A methionine on one helix of the target, a carrier domain-containing protein from Chloroflexota, sits amid the side chains of the starting nanobody. Every structure and outcome here is an unverified prediction from a structural model, not a measurement.

Target: METITKNVQNLIAEALQVTIDEIPPNLAFGGIKQWDSMGHMGILLLLEERFGVPIDADVIATLTSIPAICTYLAEQEPVFSEKTGS

Starting nanobody: QVQLQESGGGLVQAGGSLRLSCAASGNIQTPDEMGWYRQAPGKEREFVASIRLDGSTSYADSVKGRFTISRDNAKNTVYLQMNSLKPEDTAVYYCAVIYIEGGTPGGFRAYWGQGTQVTVSS

Here is the predicted structure of the unmutated complex.
Amino acid sequence: METITKNVQNLIAEALQVTIDEIPPNLAFGGIKQWDSMGHMGILLLLEERFGVPIDADVIATLTSIPAICTYLAEQEPVFSEKTGS
Amino acid sequence: QVQLQESGGGLVQAGGSLRLSCAASGNIQTPDEMGWYRQAPGKEREFVASIRLDGSTSYADSVKGRFTISRDNAKNTVYLQMNSLKPEDTAVYYCAVIYIEGGTPGGFRAYWGQGTQVTVSS
Repeated sequence: METITKNVQNLIAEALQVTIDEIPPNLAFGGIKQWDSMGHMGILLLLEERFGVPIDADVIATLTSIPAICTYLAEQEPVFSEKTGS
Repeated sequence: QVQLQESGGGLVQAGGSLRLSCAASGNIQTPDEMGWYRQAPGKEREFVASIRLDGSTSYADSVKGRFTISRDNAKNTVYLQMNSLKPEDTAVYYCAVIYIEGGTPGGFRAYWGQGTQVTVSS
């Protein structure tokens, strides 16, 4: 969780083109002006590219804070496992 | 049915200028946020610039002072004036528009253009 949190903070700083000190670990949509709807899509694009997070209506509506993103990423590792089969 | 019509890309020499346009149609609501992303070959898509209904703007550090975003709400069109172009600006530029439909996070719809190629030769 803490390593995931740091990775997400860095991703958001890159996506929004701001410094990491503007990205506290509990930041959420609207917490800085750059995390508006456009910035939110930018964050989701990087999450898709780096972690394979699909961009759908549910993800757009729920992955709206660093804790929510971190929880999602922690849960998704098992979903990509071959254990579940097809 | 929202449609985005992008134009203005092409080949230009370093130091030159281009102006991108993107017109949104198919929604009676004026877009709340409009902007541009770009993607160079082998790289991730990156933010370039955005403009909100109130006229406030955001820019990537790499384009500040060289690119200017503006919008014409009567035409639902966003423009990107790109001056002092560098070879590093070579990319496919994607228009993005946002319609806000609710007060909650994620209460918006986003649309992407097909992309327009900008190539800056040295």

Numbering is sequential along each chain, without an antibody scheme. The methionine, target M38, meets binder E33, Y37, A96 and I98. Nearby, binder F108 lies against target S37, H40, M41 and I60, while binder R52 forms a salt bridge with target D36.

Round 1 combines S50P and T57S in CDR2 with I98L in CDR3. This variant probably binds far worse than the starting design. Binder I98 rests against target S37 and M38, whereas S50 only grazes target M38 and T57 target K33. The variant cannot be placed reliably, and no single replacement can be blamed.

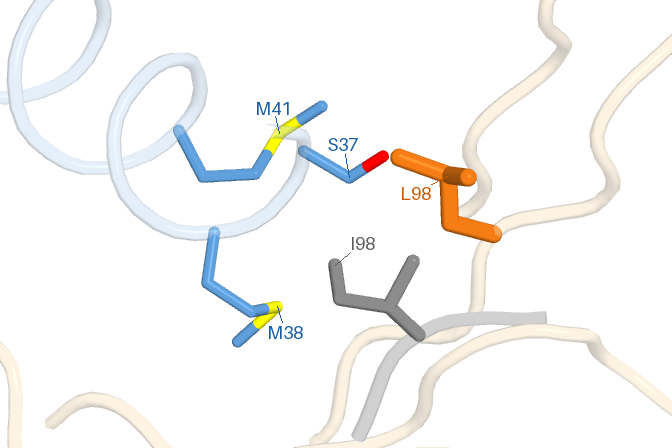
I98L beside target S37, M38 and M41, with the old side chain gray, the new one orange and target residues blue. These views use one predicted model apiece and draw its polar contacts as dashes; the text follows the consensus of the predictions, so the two can differ.

Round 2 brings E33D in CDR1, S58N in CDR2 and G107L in CDR3. Predicted affinity improves. The shorter D33 stays near the like-charged target D36 and against M38, trading backbone hydrogen bonds for one to target S37. Unlike serine, N58 reaches the target, touching Q34 and hydrogen bonding to D36. Position 107 makes no lasting contact either way. The credit cannot be divided, and all three enter the running best.

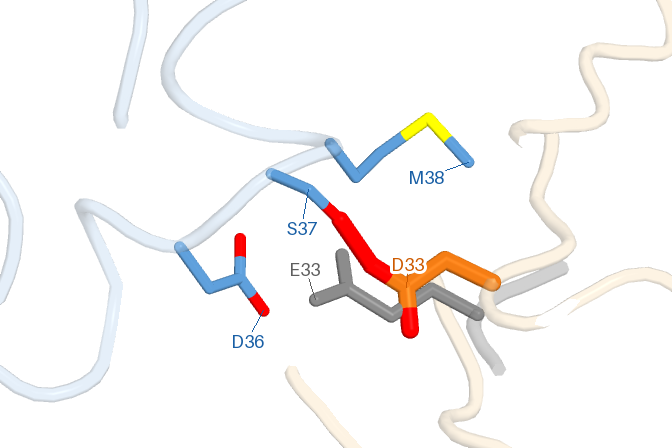
E33D beside target D36, S37 and M38.

Round 3 tries D33E, N58S and, in CDR3, G106I. Modelled recognition of the target is far poorer than in the running best. The reversions remove the side chains that hydrogen bond to target S37 and D36, while isoleucine replaces a glycine skimming target I60 and A61. With no dependable model of the complex, the cause stays open.

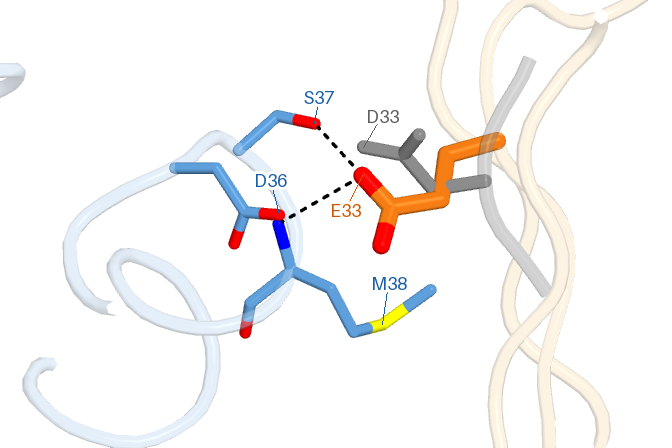
D33E beside target D36, S37 and M38.

Round 4 makes R52N in CDR2. The model says it weakens the interface. Arginine supplies the salt bridge to target D36 and a hydrogen bond to the target K33 backbone; the short, neutral asparagine keeps neither. Reach and positive charge both appear useful here.

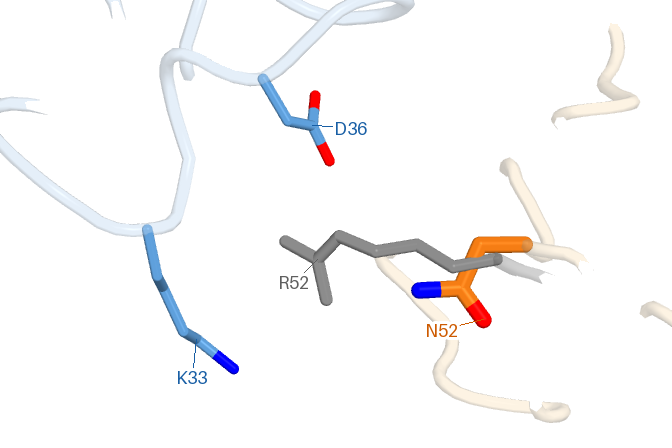
R52N with target K33 and D36.

Round 5 tests I98M. Carrying it, the binder is expected to bind far worse than the running best. Both side chains touch target S37, M38 and M41, and elsewhere binder Y37 gains contacts while F47 leaves target Q17. These shifts do not explain so large a drop, though rigid, branched isoleucine may fit better than flexible methionine.

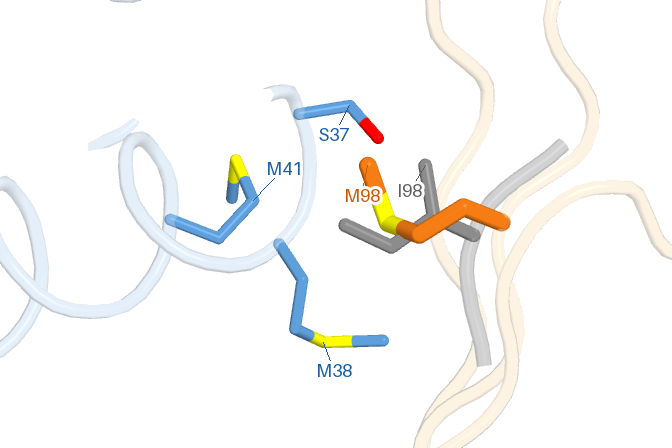
I98M against target S37, M38 and M41.

Round 6 joins D33E, R52K and, in CDR3, A110G. Together they likely disfavor complex formation strongly. E33 lacks the hydrogen bond to target S37. K52 keeps the salt bridge with target D36 but loses the K33 backbone bond, and G110 hardly reaches target M41, which binder W112 now touches. Several small losses may add up.

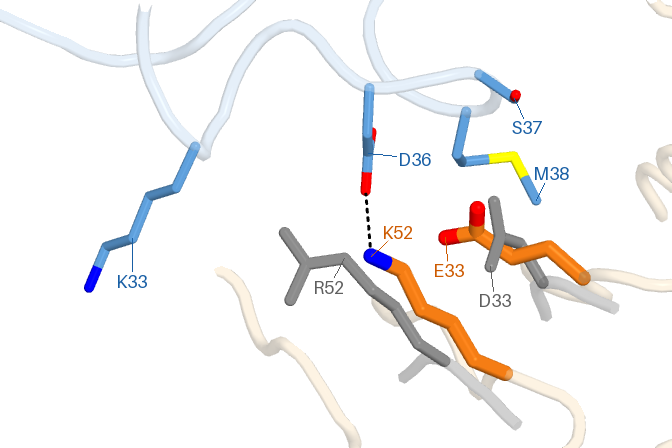
D33E and R52K with target K33, D36, S37 and M38.

Round 7 takes G106I alone. The variant probably binds the target better. Where glycine offers almost nothing, isoleucine settles against target F29, H40 and T64. Covering this partly nonpolar patch plausibly outweighs the loss of the hydrogen bond from binder D33 to target S37. I106 is kept, and the result suggests that round 3 suffered from its reversions.

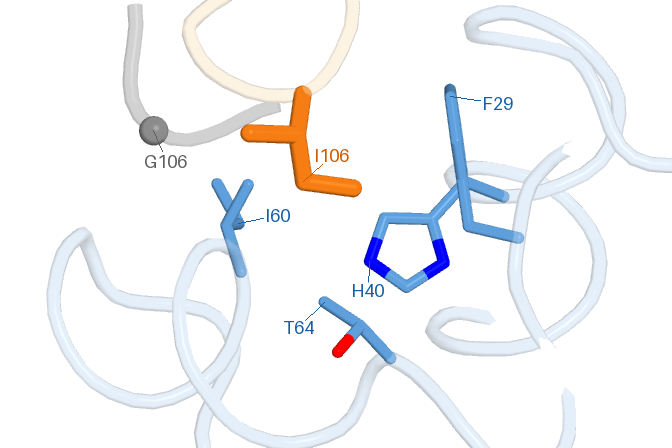
G106I with target F29, H40, I60 and T64, the old binder laid onto the new pose.

Round 8 introduces L53R and D54S in CDR2 and E101F in CDR3. Computed affinity improves. None of these positions holds a steady target contact before or after, so any effect is presumably indirect, perhaps through loop shape or reduced negative charge near an acidic target. Binder Y37, P105 and I106 gain contact with target M41, A61 and I60, respectively, while P105 leaves target F29 and A110 leaves target M41. All three replacements carry forward.

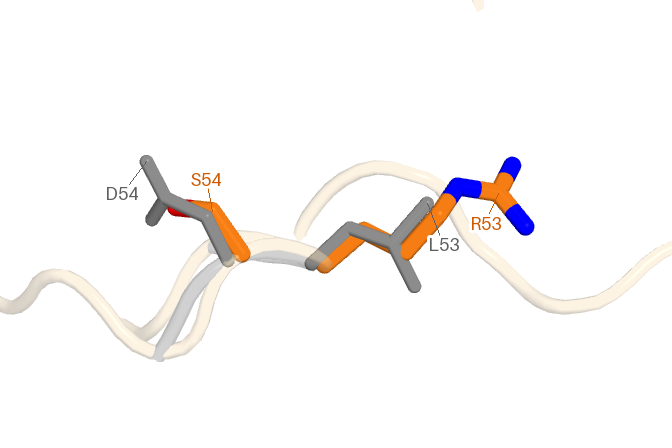
L53R and D54S, with no target residue close enough to be drawn.

Round 9 changes CDR3 with P105V, I106A and F108G. Predicted recognition is far poorer than in the running best. Binder P105 touches target A61, I106 covers target F29 and I60, and F108 spans target S37, H40, M41 and I60. No trustworthy pose emerges, plausibly because the loop loses both nonpolar bulk and the stiffness of proline.

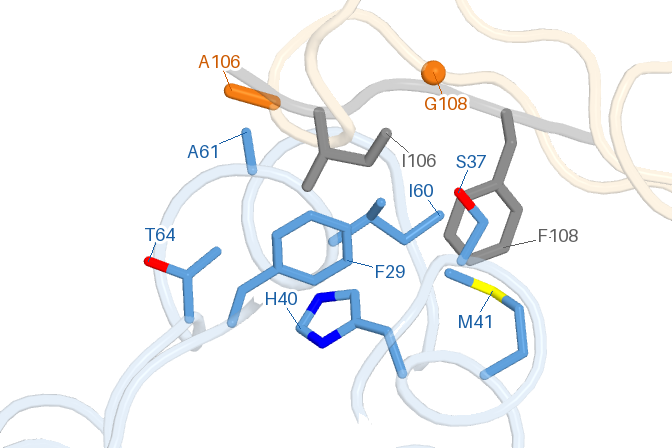
I106A and F108G with target F29, S37, H40, M41, I60, A61 and T64.

Round 10 combines D33E and N58S with I100Y in CDR3. The model says the set weakens the interface. E33 gains hydrogen bonds to target S37 and M38, but S58 loses asparagine's bonds to target D36 and the K33 backbone. Y100 only brushes target S37, where isoleucine sits snugly, and binder I106 slips off target I60. The losses seem to outweigh the gains, though none is isolated.

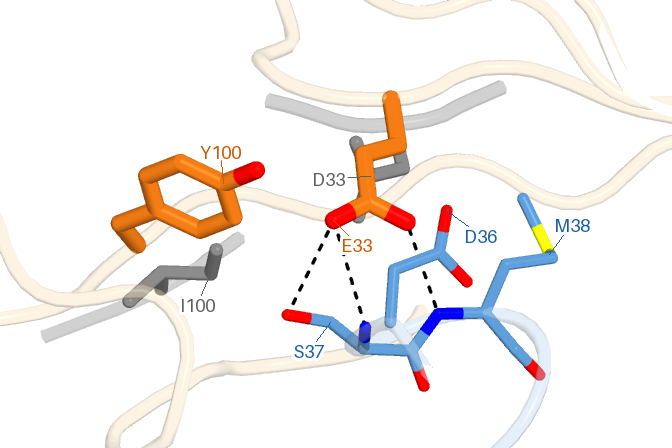
D33E and I100Y beside target D36, S37 and M38.

Round 11 places G35R in CDR1. With it, the binder is predicted to bind far worse than the running best. Glycine sits just within reach of target M38, and the variant has no reliable placement. A long, charged side chain probably crowds the methionine.

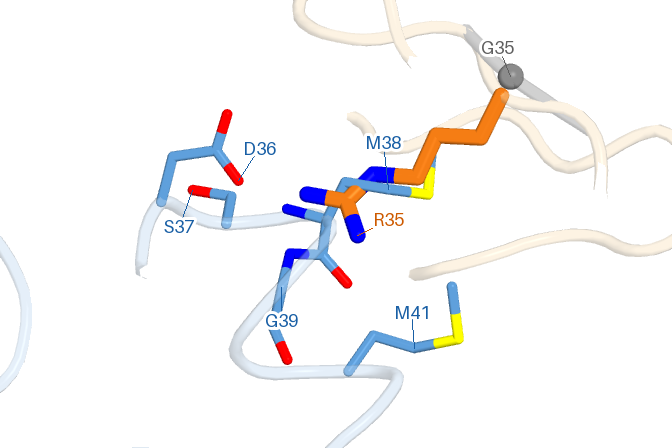
G35R near target D36, S37, M38 and M41, the variant laid onto the earlier design's pose.

Round 12 tests I98A. It likely disfavors complex formation strongly. Alanine removes most of the side chain resting on target S37 and M38, and the model finds no convincing complex. Since methionine also fares badly here, shape seems to matter as well as nonpolar bulk.

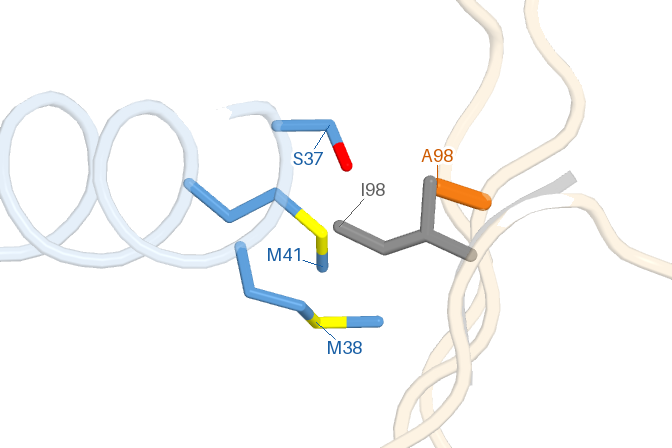
I98A beside target S37, M38 and M41.

Round 13 combines D33V, G35W and S50V. This variant probably binds far worse. All three original residues border target M38, with D33 and S50 pressed against it, and the variant's pose is uncertain. Crowding by tryptophan would agree with round 11, but either valine could contribute.

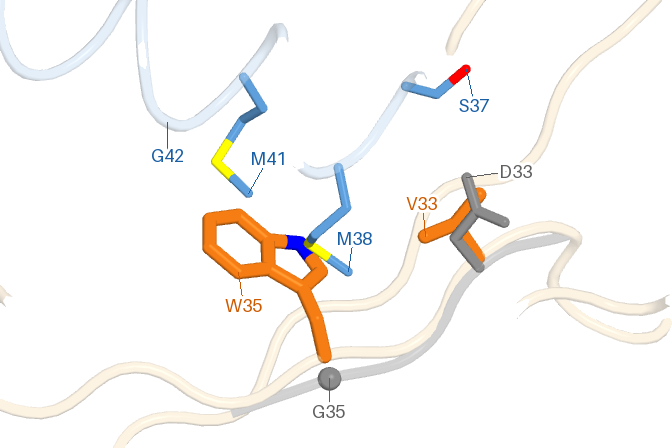
G35W and D33V near target S37, M38, M41 and G42, the variant laid onto the earlier design's pose.

Round 14 tries G35I alone. Expected affinity is sharply reduced, and again no credible pose results. Isoleucine should suit target M38 chemically, yet fares like arginine. The likely problem is lack of room, or a backbone that needs glycine.

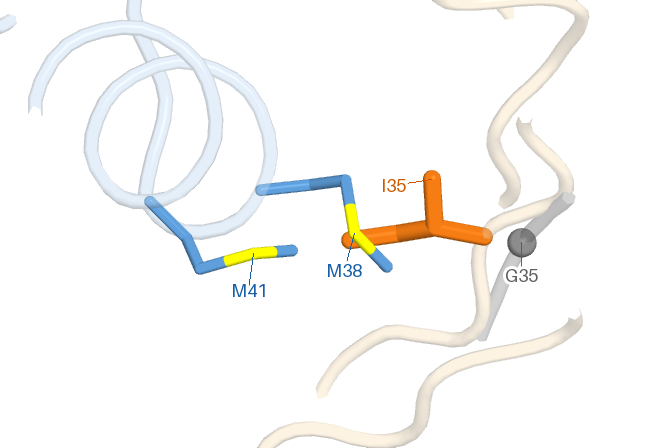
G35I near target M38 and M41, the variant laid onto the earlier design's pose.

Round 15 makes N58Q. Modelled recognition is far poorer than in the running best. Glutamine still hydrogen bonds to target D36 but loses the K33 backbone bond and the Q34 contact, while binder F47 and A60 leave target Q17. The extra methylene may push the amide out of register with this target loop.

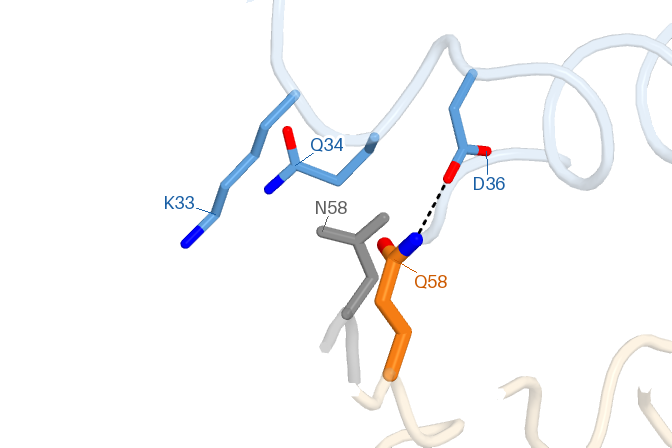
N58Q with target K33, Q34 and D36.

Round 16 tests F108I. The model says it greatly weakens the interface, and cannot position the variant with confidence. Isoleucine remains nonpolar but presumably cannot span target S37, H40, M41 and I60 as the flat ring does.

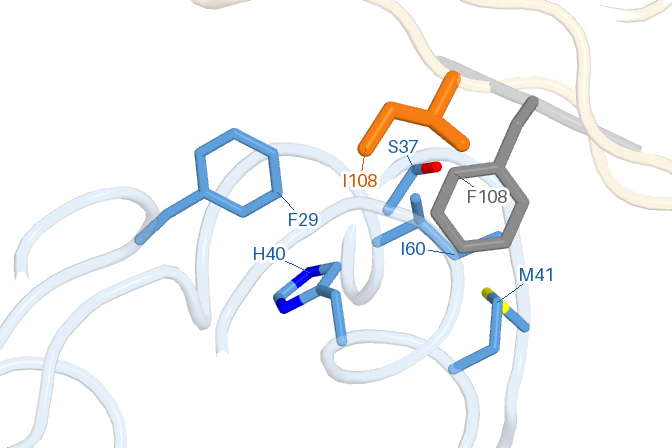
F108I with target F29, S37, H40, M41 and I60.

The best design overall comes from round 8 and is predicted to bind far better than the start, with a confidently modelled interface. It carries E33D, L53R, D54S, S58N, E101F, G106I and G107L.

Final nanobody: QVQLQESGGGLVQAGGSLRLSCAASGNIQTPDDMGWYRQAPGKEREFVASIRRSGSTNYADSVKGRFTISRDNAKNTVYLQMNSLKPEDTAVYYCAVIYIFGGTPILFRAYWGQGTQVTVSS

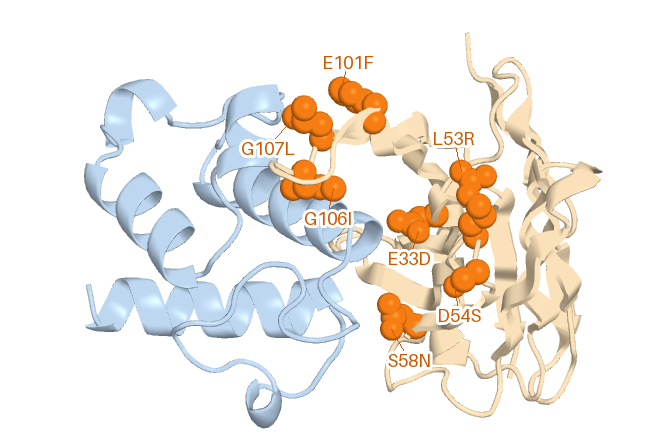
The whole final complex, target pale blue and binder pale orange, with side chains that differ from the start as orange spheres.

The predictions favor a close fit around target M38, with isoleucine at binder 98 and glycine at 35. Beside it, they favor the aromatic F108 across target H40, M41 and I60, and the nonpolar I106 against target F29 and I60. The polar target loop from K33 to D36 appears to want the long, positive R52 and the short amide of N58. Aspartate at binder 33 accompanies the better designs but is never tested alone. Framework contacts, including binder E44's salt bridge to target R50 and W112 against target L45, complete the interface, though their importance is untested. The predictions argue against adding bulk at 35, shrinking 108, shortening and neutralizing 52, or assuming that a similar side chain will serve at 58 or 98.